The surface this nanobody covered on its target, a barstar (barnase inhibitor) domain-containing protein from Erythrobacteraceae, was made mostly of loops, with exposed backbone and hydrophobic side chains among charged ones. Every structure and binding effect described here was computed, and nothing was measured.

The target sequence: MTEPLDRFESDWIPRLNSGAKTMFKHASPPPAMGLHSAIADTFVAELGYDSIGFNWELLDAAAGSASSRAAIGEITSAIAKDISNPSKDWLGEAAGRQCAADLLNAFDANSLTVVSNRYDGLWNPISGALVEWGFVCFDDANIALLLITEA

The starting nanobody, numbered sequentially rather than by an antibody scheme: DVQLVESGGGLVQAGGSLRLSCAASGFTFSDDSMYWGRQAPGKGREWVSGINPDGSRAAYASSVKGRFTISRDNAKNTLYLQMNNLKPEDTALYYCARVETDDDDETRPYISHWGQGTQVTVSS

Predicted complex (target, then binder):
Amino acid sequence: MTEPLDRFESDWIPRLNSGAKTMFKHASPPPAMGLHSAIADTFVAELGYDSIGFNWELLDAAAGSASSRAAIGEITSAIAKDISNPSKDWLGEAAGRQCAADLLNAFDANSLTVVSNRYDGLWNPISGALVEWGFVCFDDANIALLLITEA
Amino acid sequence: DVQLVESGGGLVQAGGSLRLSCAASGFTFSDDSMYWGRQAPGKGREWVSGINPDGSRAAYASSVKGRFTISRDNAKNTLYLQMNNLKPEDTALYYCARVETDDDDETRPYISHWGQGTQVTVSS
């Protein structure tokens, strides 16, 4: 039986890794204790990354959001163009948006939470890389990290 | 036109302190987030610390948290890194970096400029 996140990984991660350095991991969520930032910290720490506390930005996970903080828009921006050089395409806008939609649609829309390690004009690398953009997505059943770093 | 000029590096004993400065010109300094990065011999570039435009929020790599303090003076267009309790593993070329937001896509900030760096050497 193919889980939706396994399908997302199979469909997209090889393409993302053809040019940039992309890390994708998913699992059952840690026991729910406290805020979205604590859940995200626990998961990334289990993967060997740094915790960043209240520097996780809560994004608007609604599929139709037009907000500047919409998760679909932020994820698209992270993968449409080279993270280090916005003059250089990576997936492009159309494929980038489809990838972002497929990721978010792998979760239960009623309970989906999405956080980003870019908040209030500040980048908060969890890997030590100079340039990165990371997203933690979770619902009651699944948690995933999509982490993009400069090559 | 844009320039970032670091200063304040040097040789210091372990346990000592240094204060780095980054003088910025050619852009509206107060509009942008700023980073400190470093590169040790034979290693890749490493993020050290960042600060948002008005200085109200700062973040640190776990290896320097509690020892280093980033700050900015927007009236003087200057970024600072106070480094205390220095260790030999802090030896590196330290550089500041400007984070710019693309006018066409405000969701895609990027590092647009780097300084040449200032050398910090911590002897044991």

At the outset, the binder's Y35, V99 and I111 gathered around target W123, while its framework residues R45 and W47 lay against target L130. Each step added mutations to the running best, initially this design.

Step 1 paired S33→F in CDR1 with G50→L in CDR2. The serine had hydrogen-bonded to the backbone of target G121, and the glycine had grazed target L122. The pair was predicted to bind much worse and was dropped. It could not be placed reliably on the target, perhaps because one or both larger side chains crowded the loop.

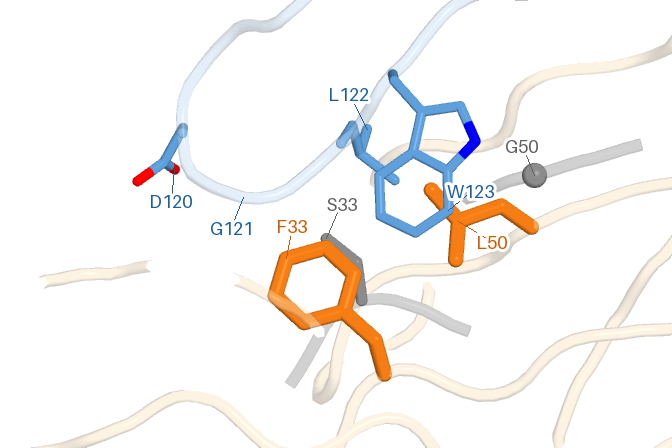
S33→F and G50→L beside target D120 to W123, with old side chains in gray, new ones in orange and target residues in blue. Only one of the repeated predictions is pictured each time, with dashes for its possible hydrogen bonds; the text follows the consensus of the predictions, so the two can differ.

Step 2 combined A58→R in CDR2 with Y110→K in CDR3. The alanine had brushed target N55 and L122, while the tyrosine had rested on target P86. This variant came out behind in the prediction, with no dependable pose. Losing the aromatic ring against proline may have mattered, though the arginine could also have been responsible.

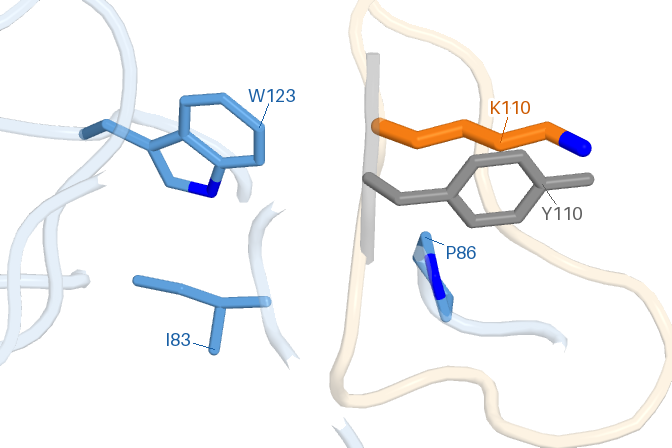
Y110→K near target I83, P86 and W123.

In step 3, G50→F alone replaced the glycine that skimmed target L122. It was computed to be strongly unfavorable, so the starting design remained the running best. No clear binding arrangement emerged. Glycine has no side chain, and there was probably too little space here for a ring.

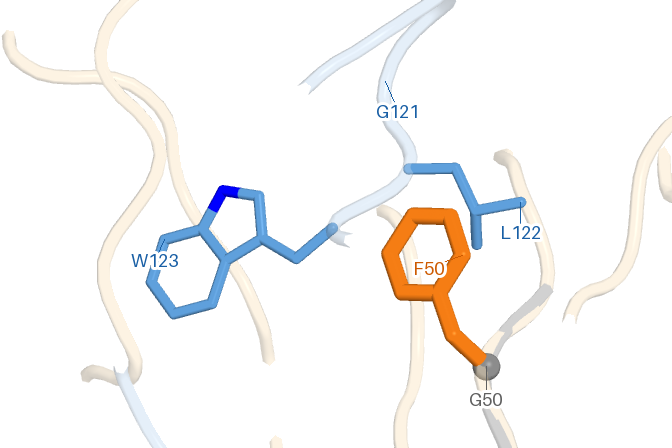
G50→F beside target G121, L122 and W123.

Step 4 made two CDR3 mutations, D105→E and I111→Y. The aspartate had only just reached target S77, and the isoleucine had nestled against target W123, L130 and V131. Together they were predicted to improve binding and entered the running best.

Binder Y111 kept those hydrophobic neighbors and added a hydrogen bond to the backbone of target L130, while E105 found no lasting partner. Elsewhere, binder Y35 gained contact with target L122, and binder R57 lost its salt bridge to target D120. Tyrosine's ability to pack and hydrogen-bond at once is a plausible explanation, although neither mutation was tried alone.

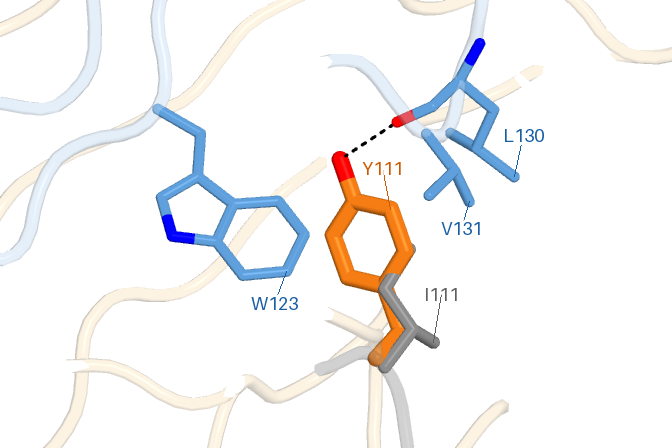
I111→Y among target W123, L130 and V131.

Step 5 introduced S33→R and, in CDR2, P53→T. The serine had bonded to the backbone of target G121, and the proline had lightly touched target D120. The variant was predicted to destabilize the complex severely and was set aside. Its placement was uncertain. Arginine may have been too long, or the loop may have needed proline's rigidity.

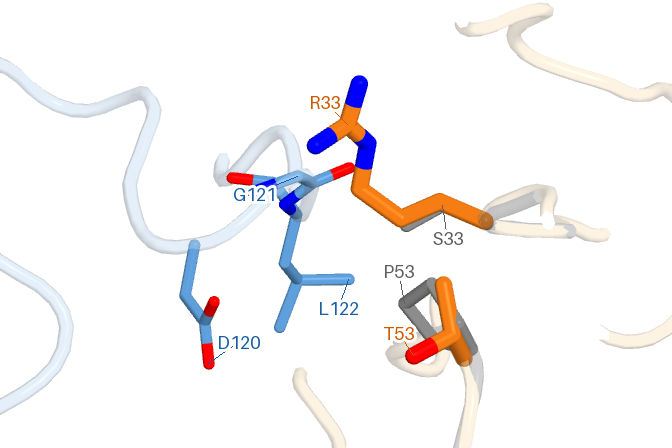
S33→R and P53→T near target D120, G121 and L122.

Step 6 tried A58→T, changing the alanine at the fringe of target N55 and L122. It was predicted to bind better and was carried forward. The backbone of binder T58 now hydrogen-bonded to target N55, and binder N52 regained its original bond to the backbone of target D120. Since neither bond used the threonine's hydroxyl, its branched side chain may have helped indirectly by steadying CDR2.

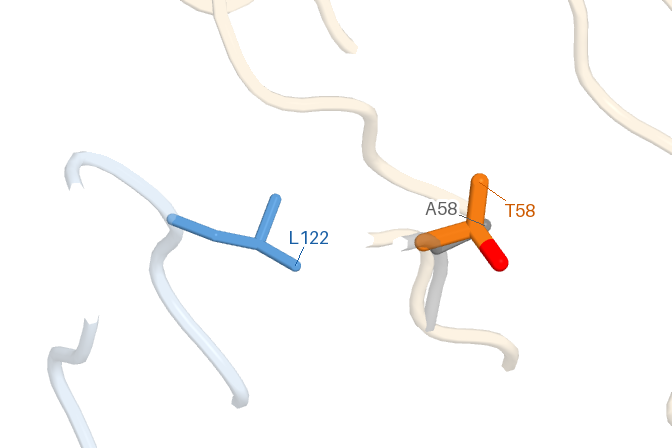
A58→T beside target L122.

Step 7 changed two CDR2 neighbors with I51→T and N52→Q. The isoleucine had grazed target L122, and the asparagine had held the backbone of target D120. The pair came out far behind in the prediction and was discarded.

The contacts did not explain this. Binder T51 still grazed target L122, Q52 kept the hydrogen bond and leaned on that same leucine, and Y35 gained a bond to the backbone of target G121. The cost may have been internal, since this isoleucine usually helps pack a nanobody's core.

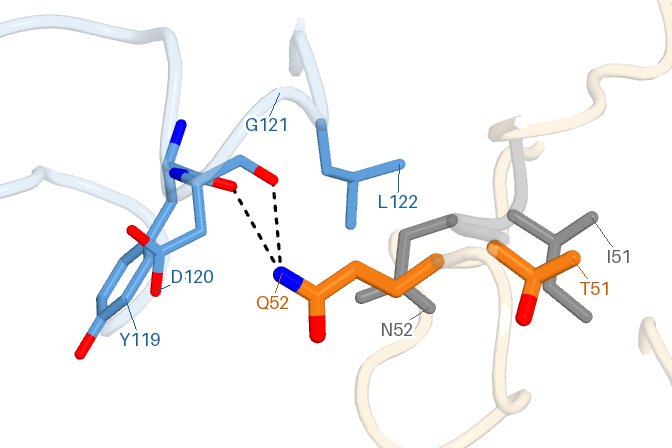
I51→T and N52→Q alongside target Y119 to L122.

Step 8 made V99→M at the base of CDR3, where valine had sat against target W123. The mutation was predicted to impair binding greatly and was not kept. No trustworthy pose resulted. Both residues are hydrophobic, which suggests that valine's compact shape mattered.

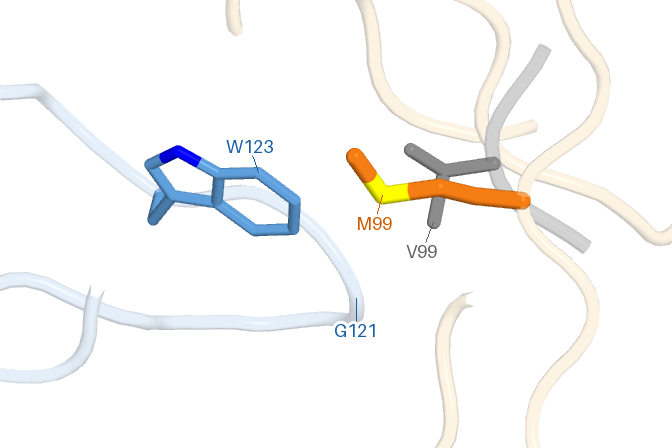
V99→M near target G121 and W123.

Step 9 reversed a CDR2 charge with R57→D. The arginine had stretched across target F54, N55, Y119 and L122, hydrogen-bonding to N55 and the backbone of F54. The change was computed to be highly unfavorable and was rejected. The pose was unresolved, but aspartate probably lacked the reach for those contacts and may have been repelled by target D120.

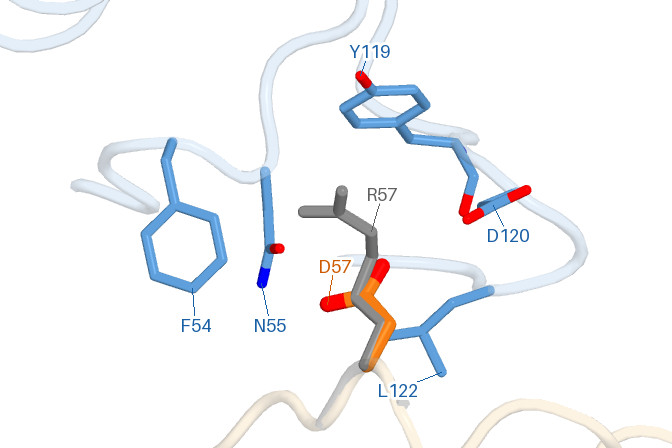
R57→D among target F54, N55, Y119, D120 and L122.

Step 10 joined Y35→I in CDR1 with A59→V in CDR2. Both old residues had pressed on target L122, and the tyrosine had also lain against target W123 and bonded to its backbone. Predicted to bind far worse, the variant had no convincing pose and was dropped. Isoleucine cannot supply tyrosine's hydrogen bond, and valine needs more room than alanine, so either could have contributed.

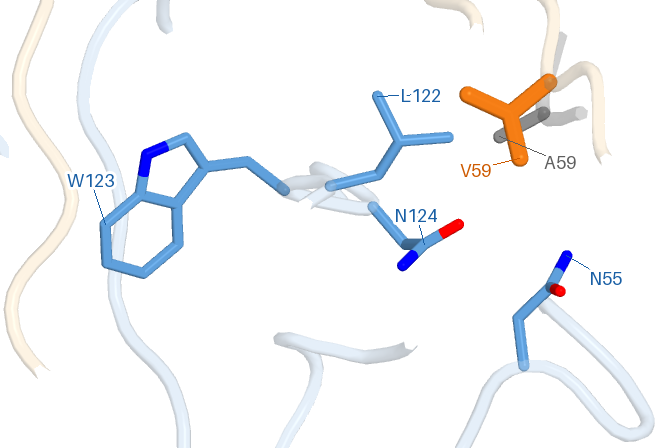
A59→V near target N55, L122, W123 and N124.

Step 11 tested Y35→R with P53→D, replacing the tyrosine on target L122 and W123 and the proline at the edge of target D120. These were predicted to destabilize the complex greatly, leaving the running best unchanged. The new contacts could not be trusted. Plausibly, a charge fitted poorly on the hydrophobic patch, or the new aspartate sat too near the target's own.

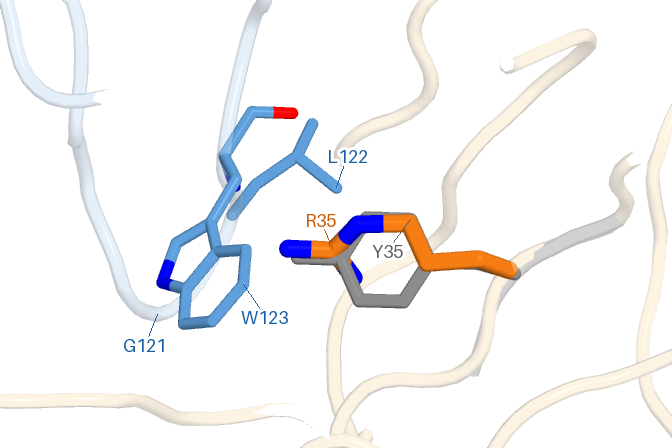
Y35→R beside target G121, L122 and W123.

In step 12, S33→L alone removed the hydroxyl that bonded to the backbone of target G121. It came out far behind in the prediction, lacked a clear pose and was discarded. Leucine cannot make that bond and is considerably bulkier. A tight space here would also fit the earlier results with phenylalanine and arginine.

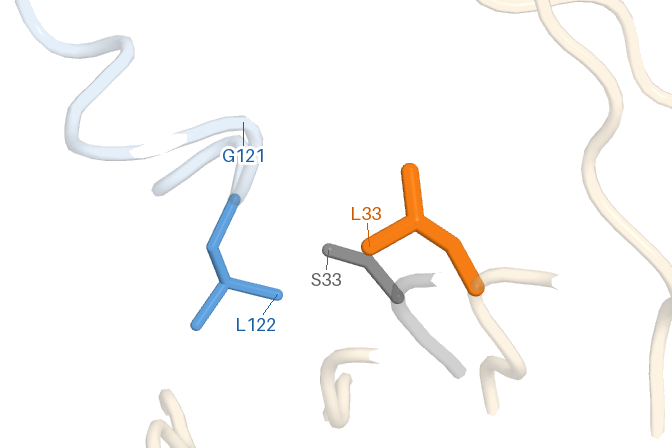
S33→L next to target G121 and L122.

Step 13 exchanged two arginines through R57→Y and R108→Q. The first had spanned target F54, N55, Y119 and L122, while the second, in CDR3, had no consistent partner at this stage. The combination was predicted to impair binding severely and was left behind. Its pose was unreliable. Losing the well-connected binder R57 seemed the likelier cause, though the effects were not separated.

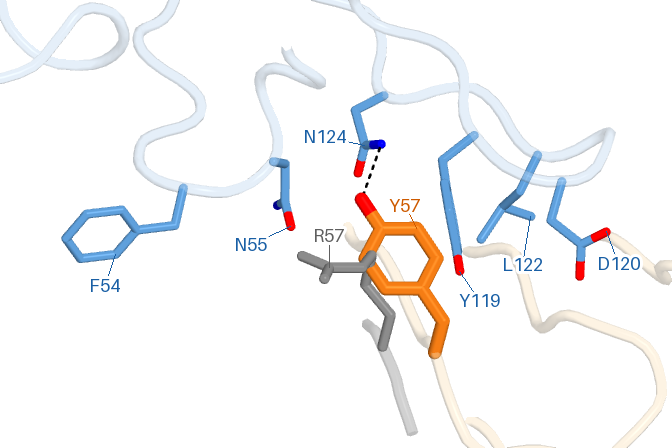
R57→Y among target F54, N55, Y119, D120, L122 and N124.

Step 14 coupled R57→V with P109→Y, replacing that same arginine on target F54, N55, Y119 and L122, and a CDR3 proline in faint contact with target R118 and W123. The pair was computed to be very unfavorable and was not retained. No credible arrangement emerged. Valine, like aspartate and tyrosine, may have failed to replace arginine's reach and charge, though the new CDR3 ring could have added to the cost.

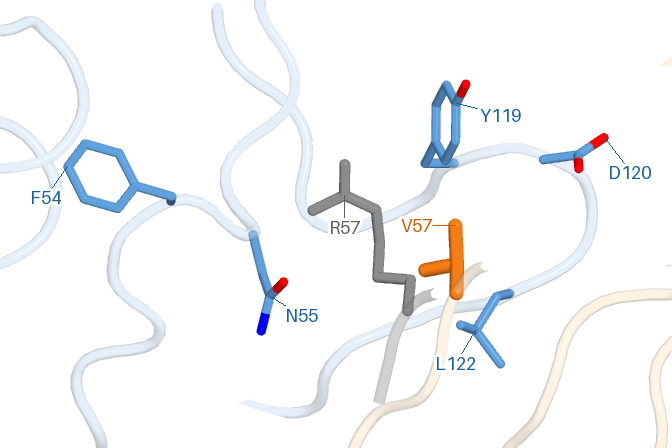
R57→V near target F54, N55, Y119, D120 and L122.

Step 15 brought in S33→N and G50→D, where serine had bonded to the backbone of target G121 and glycine had skirted target L122. This design was predicted to bind much worse, could not be positioned with confidence and was dropped. Polar replacements had now fared as poorly as hydrophobic ones, pointing to size as a likely problem at one or both sites.

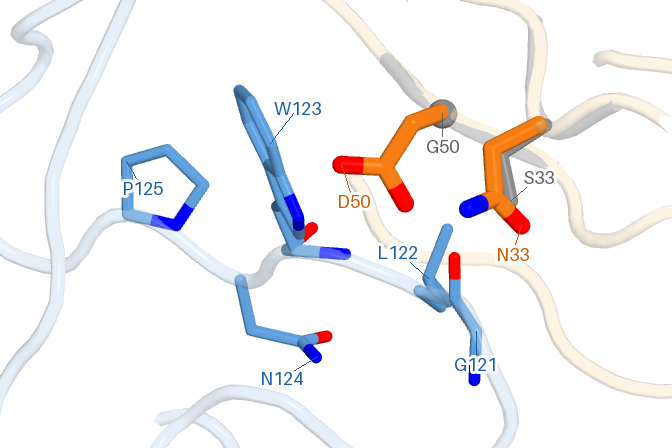
S33→N and G50→D alongside target G121 to P125.

Step 16 placed two isoleucines in CDR3 with T107→I and P109→I. The threonine had made no sustained contact, and the proline had only brushed target R118 and W123. The pair was predicted to bind far better and became the running best.

The binder shifted on the target. Its I107 settled against target T76, S77, A80, K81 and E93, and its I109 also met K81. Binder S33 and Y35 gave up their hydrogen bonds to the target backbone, with S33 now resting on target G121 and Y35 trading target L122 for L130. Binder W47 gained contact with target W123. Even polar residues offer carbon surfaces, and the isoleucines probably used these to anchor CDR3. Removing proline may also have let the loop rearrange.

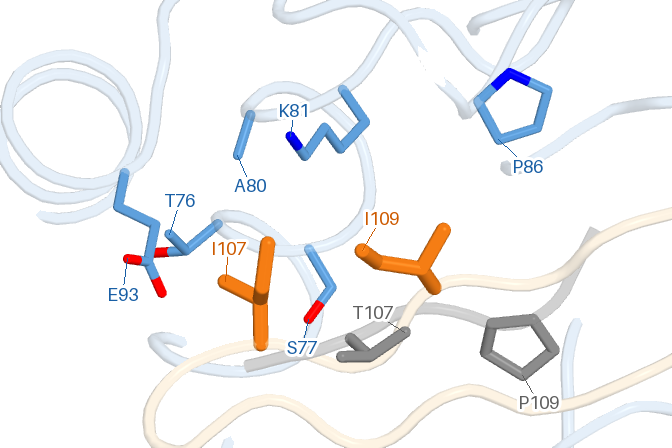
T107→I and P109→I with target T76, S77, A80, K81, P86 and E93.

Step 17 tried I107→R, replacing the isoleucine lodged among target T76, S77, A80, K81 and E93. It was predicted to destabilize the complex sharply, so isoleucine stayed. The arginine found no stable contact, and the pose moved again. Binder S33 and Y35 recovered their bonds to the target backbone, and binder Y110 returned to target P86. With I109 still present, this suggested that the shifted arrangement depended on the side chain at binder position 107.

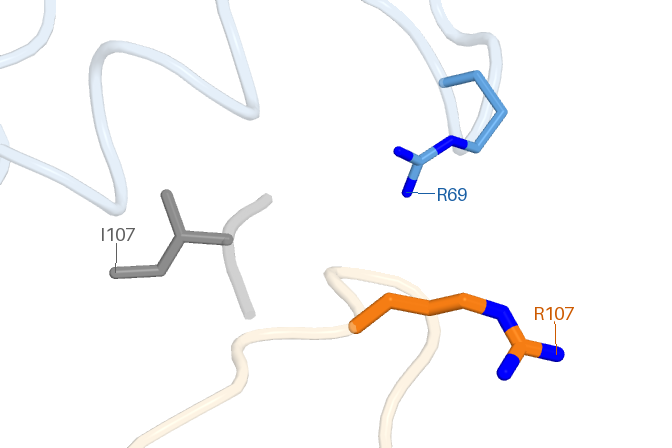
I107→R with target R69.

The overall best design came from step 16. It carried A58→T, D105→E, T107→I, P109→I and I111→Y, and was predicted to bind far better than the starting nanobody, with a confidently modelled interface.

Its sequence: DVQLVESGGGLVQAGGSLRLSCAASGFTFSDDSMYWGRQAPGKGREWVSGINPDGSRTAYASSVKGRFTISRDNAKNTLYLQMNNLKPEDTALYYCARVETDDDEEIRIYYSHWGQGTQVTVSS

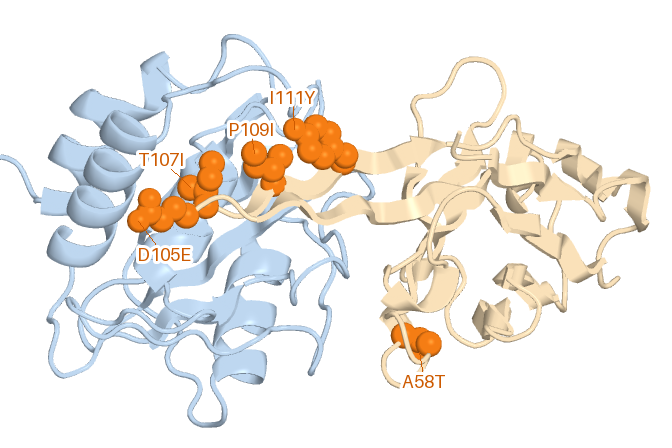
The whole final complex, with the target in pale blue, the binder in pale orange and side chains that differ from the start as orange spheres.

For this target, the predictions favored aromatic and compact hydrophobic side chains over its W123 and L130. Binder Y35 and W47 covered both, V99 met W123, and R45, Y95 and W114 joined in around L130. They also favored a hydrophobic CDR3 anchor, with binder I107 on the partly helical patch around target S77 and I109 alongside. In that pose, binder Y110 lay on target D120, G121 and W133, and Y111 had moved to target P86. Complementary charges completed the interface, pairing binder R45 with target E150, binder R57 with target E57, binder E106 with target R97, and binder R108 with target E74 and D120.

In the binder's CDR1 and CDR2, the predictions favored keeping S33 and G50 small, retaining arginine at 57 and using threonine at 58, although these preferences were explored before the pose shifted. The clearest things to avoid were bulk at 33 or 50, a negative charge at 57, the longer methionine at 99 and arginine at 107. Replacing binder Y35, I51, N52, P53 or Y110 was also disfavored, but only in paired mutations, so their individual importance remained less certain.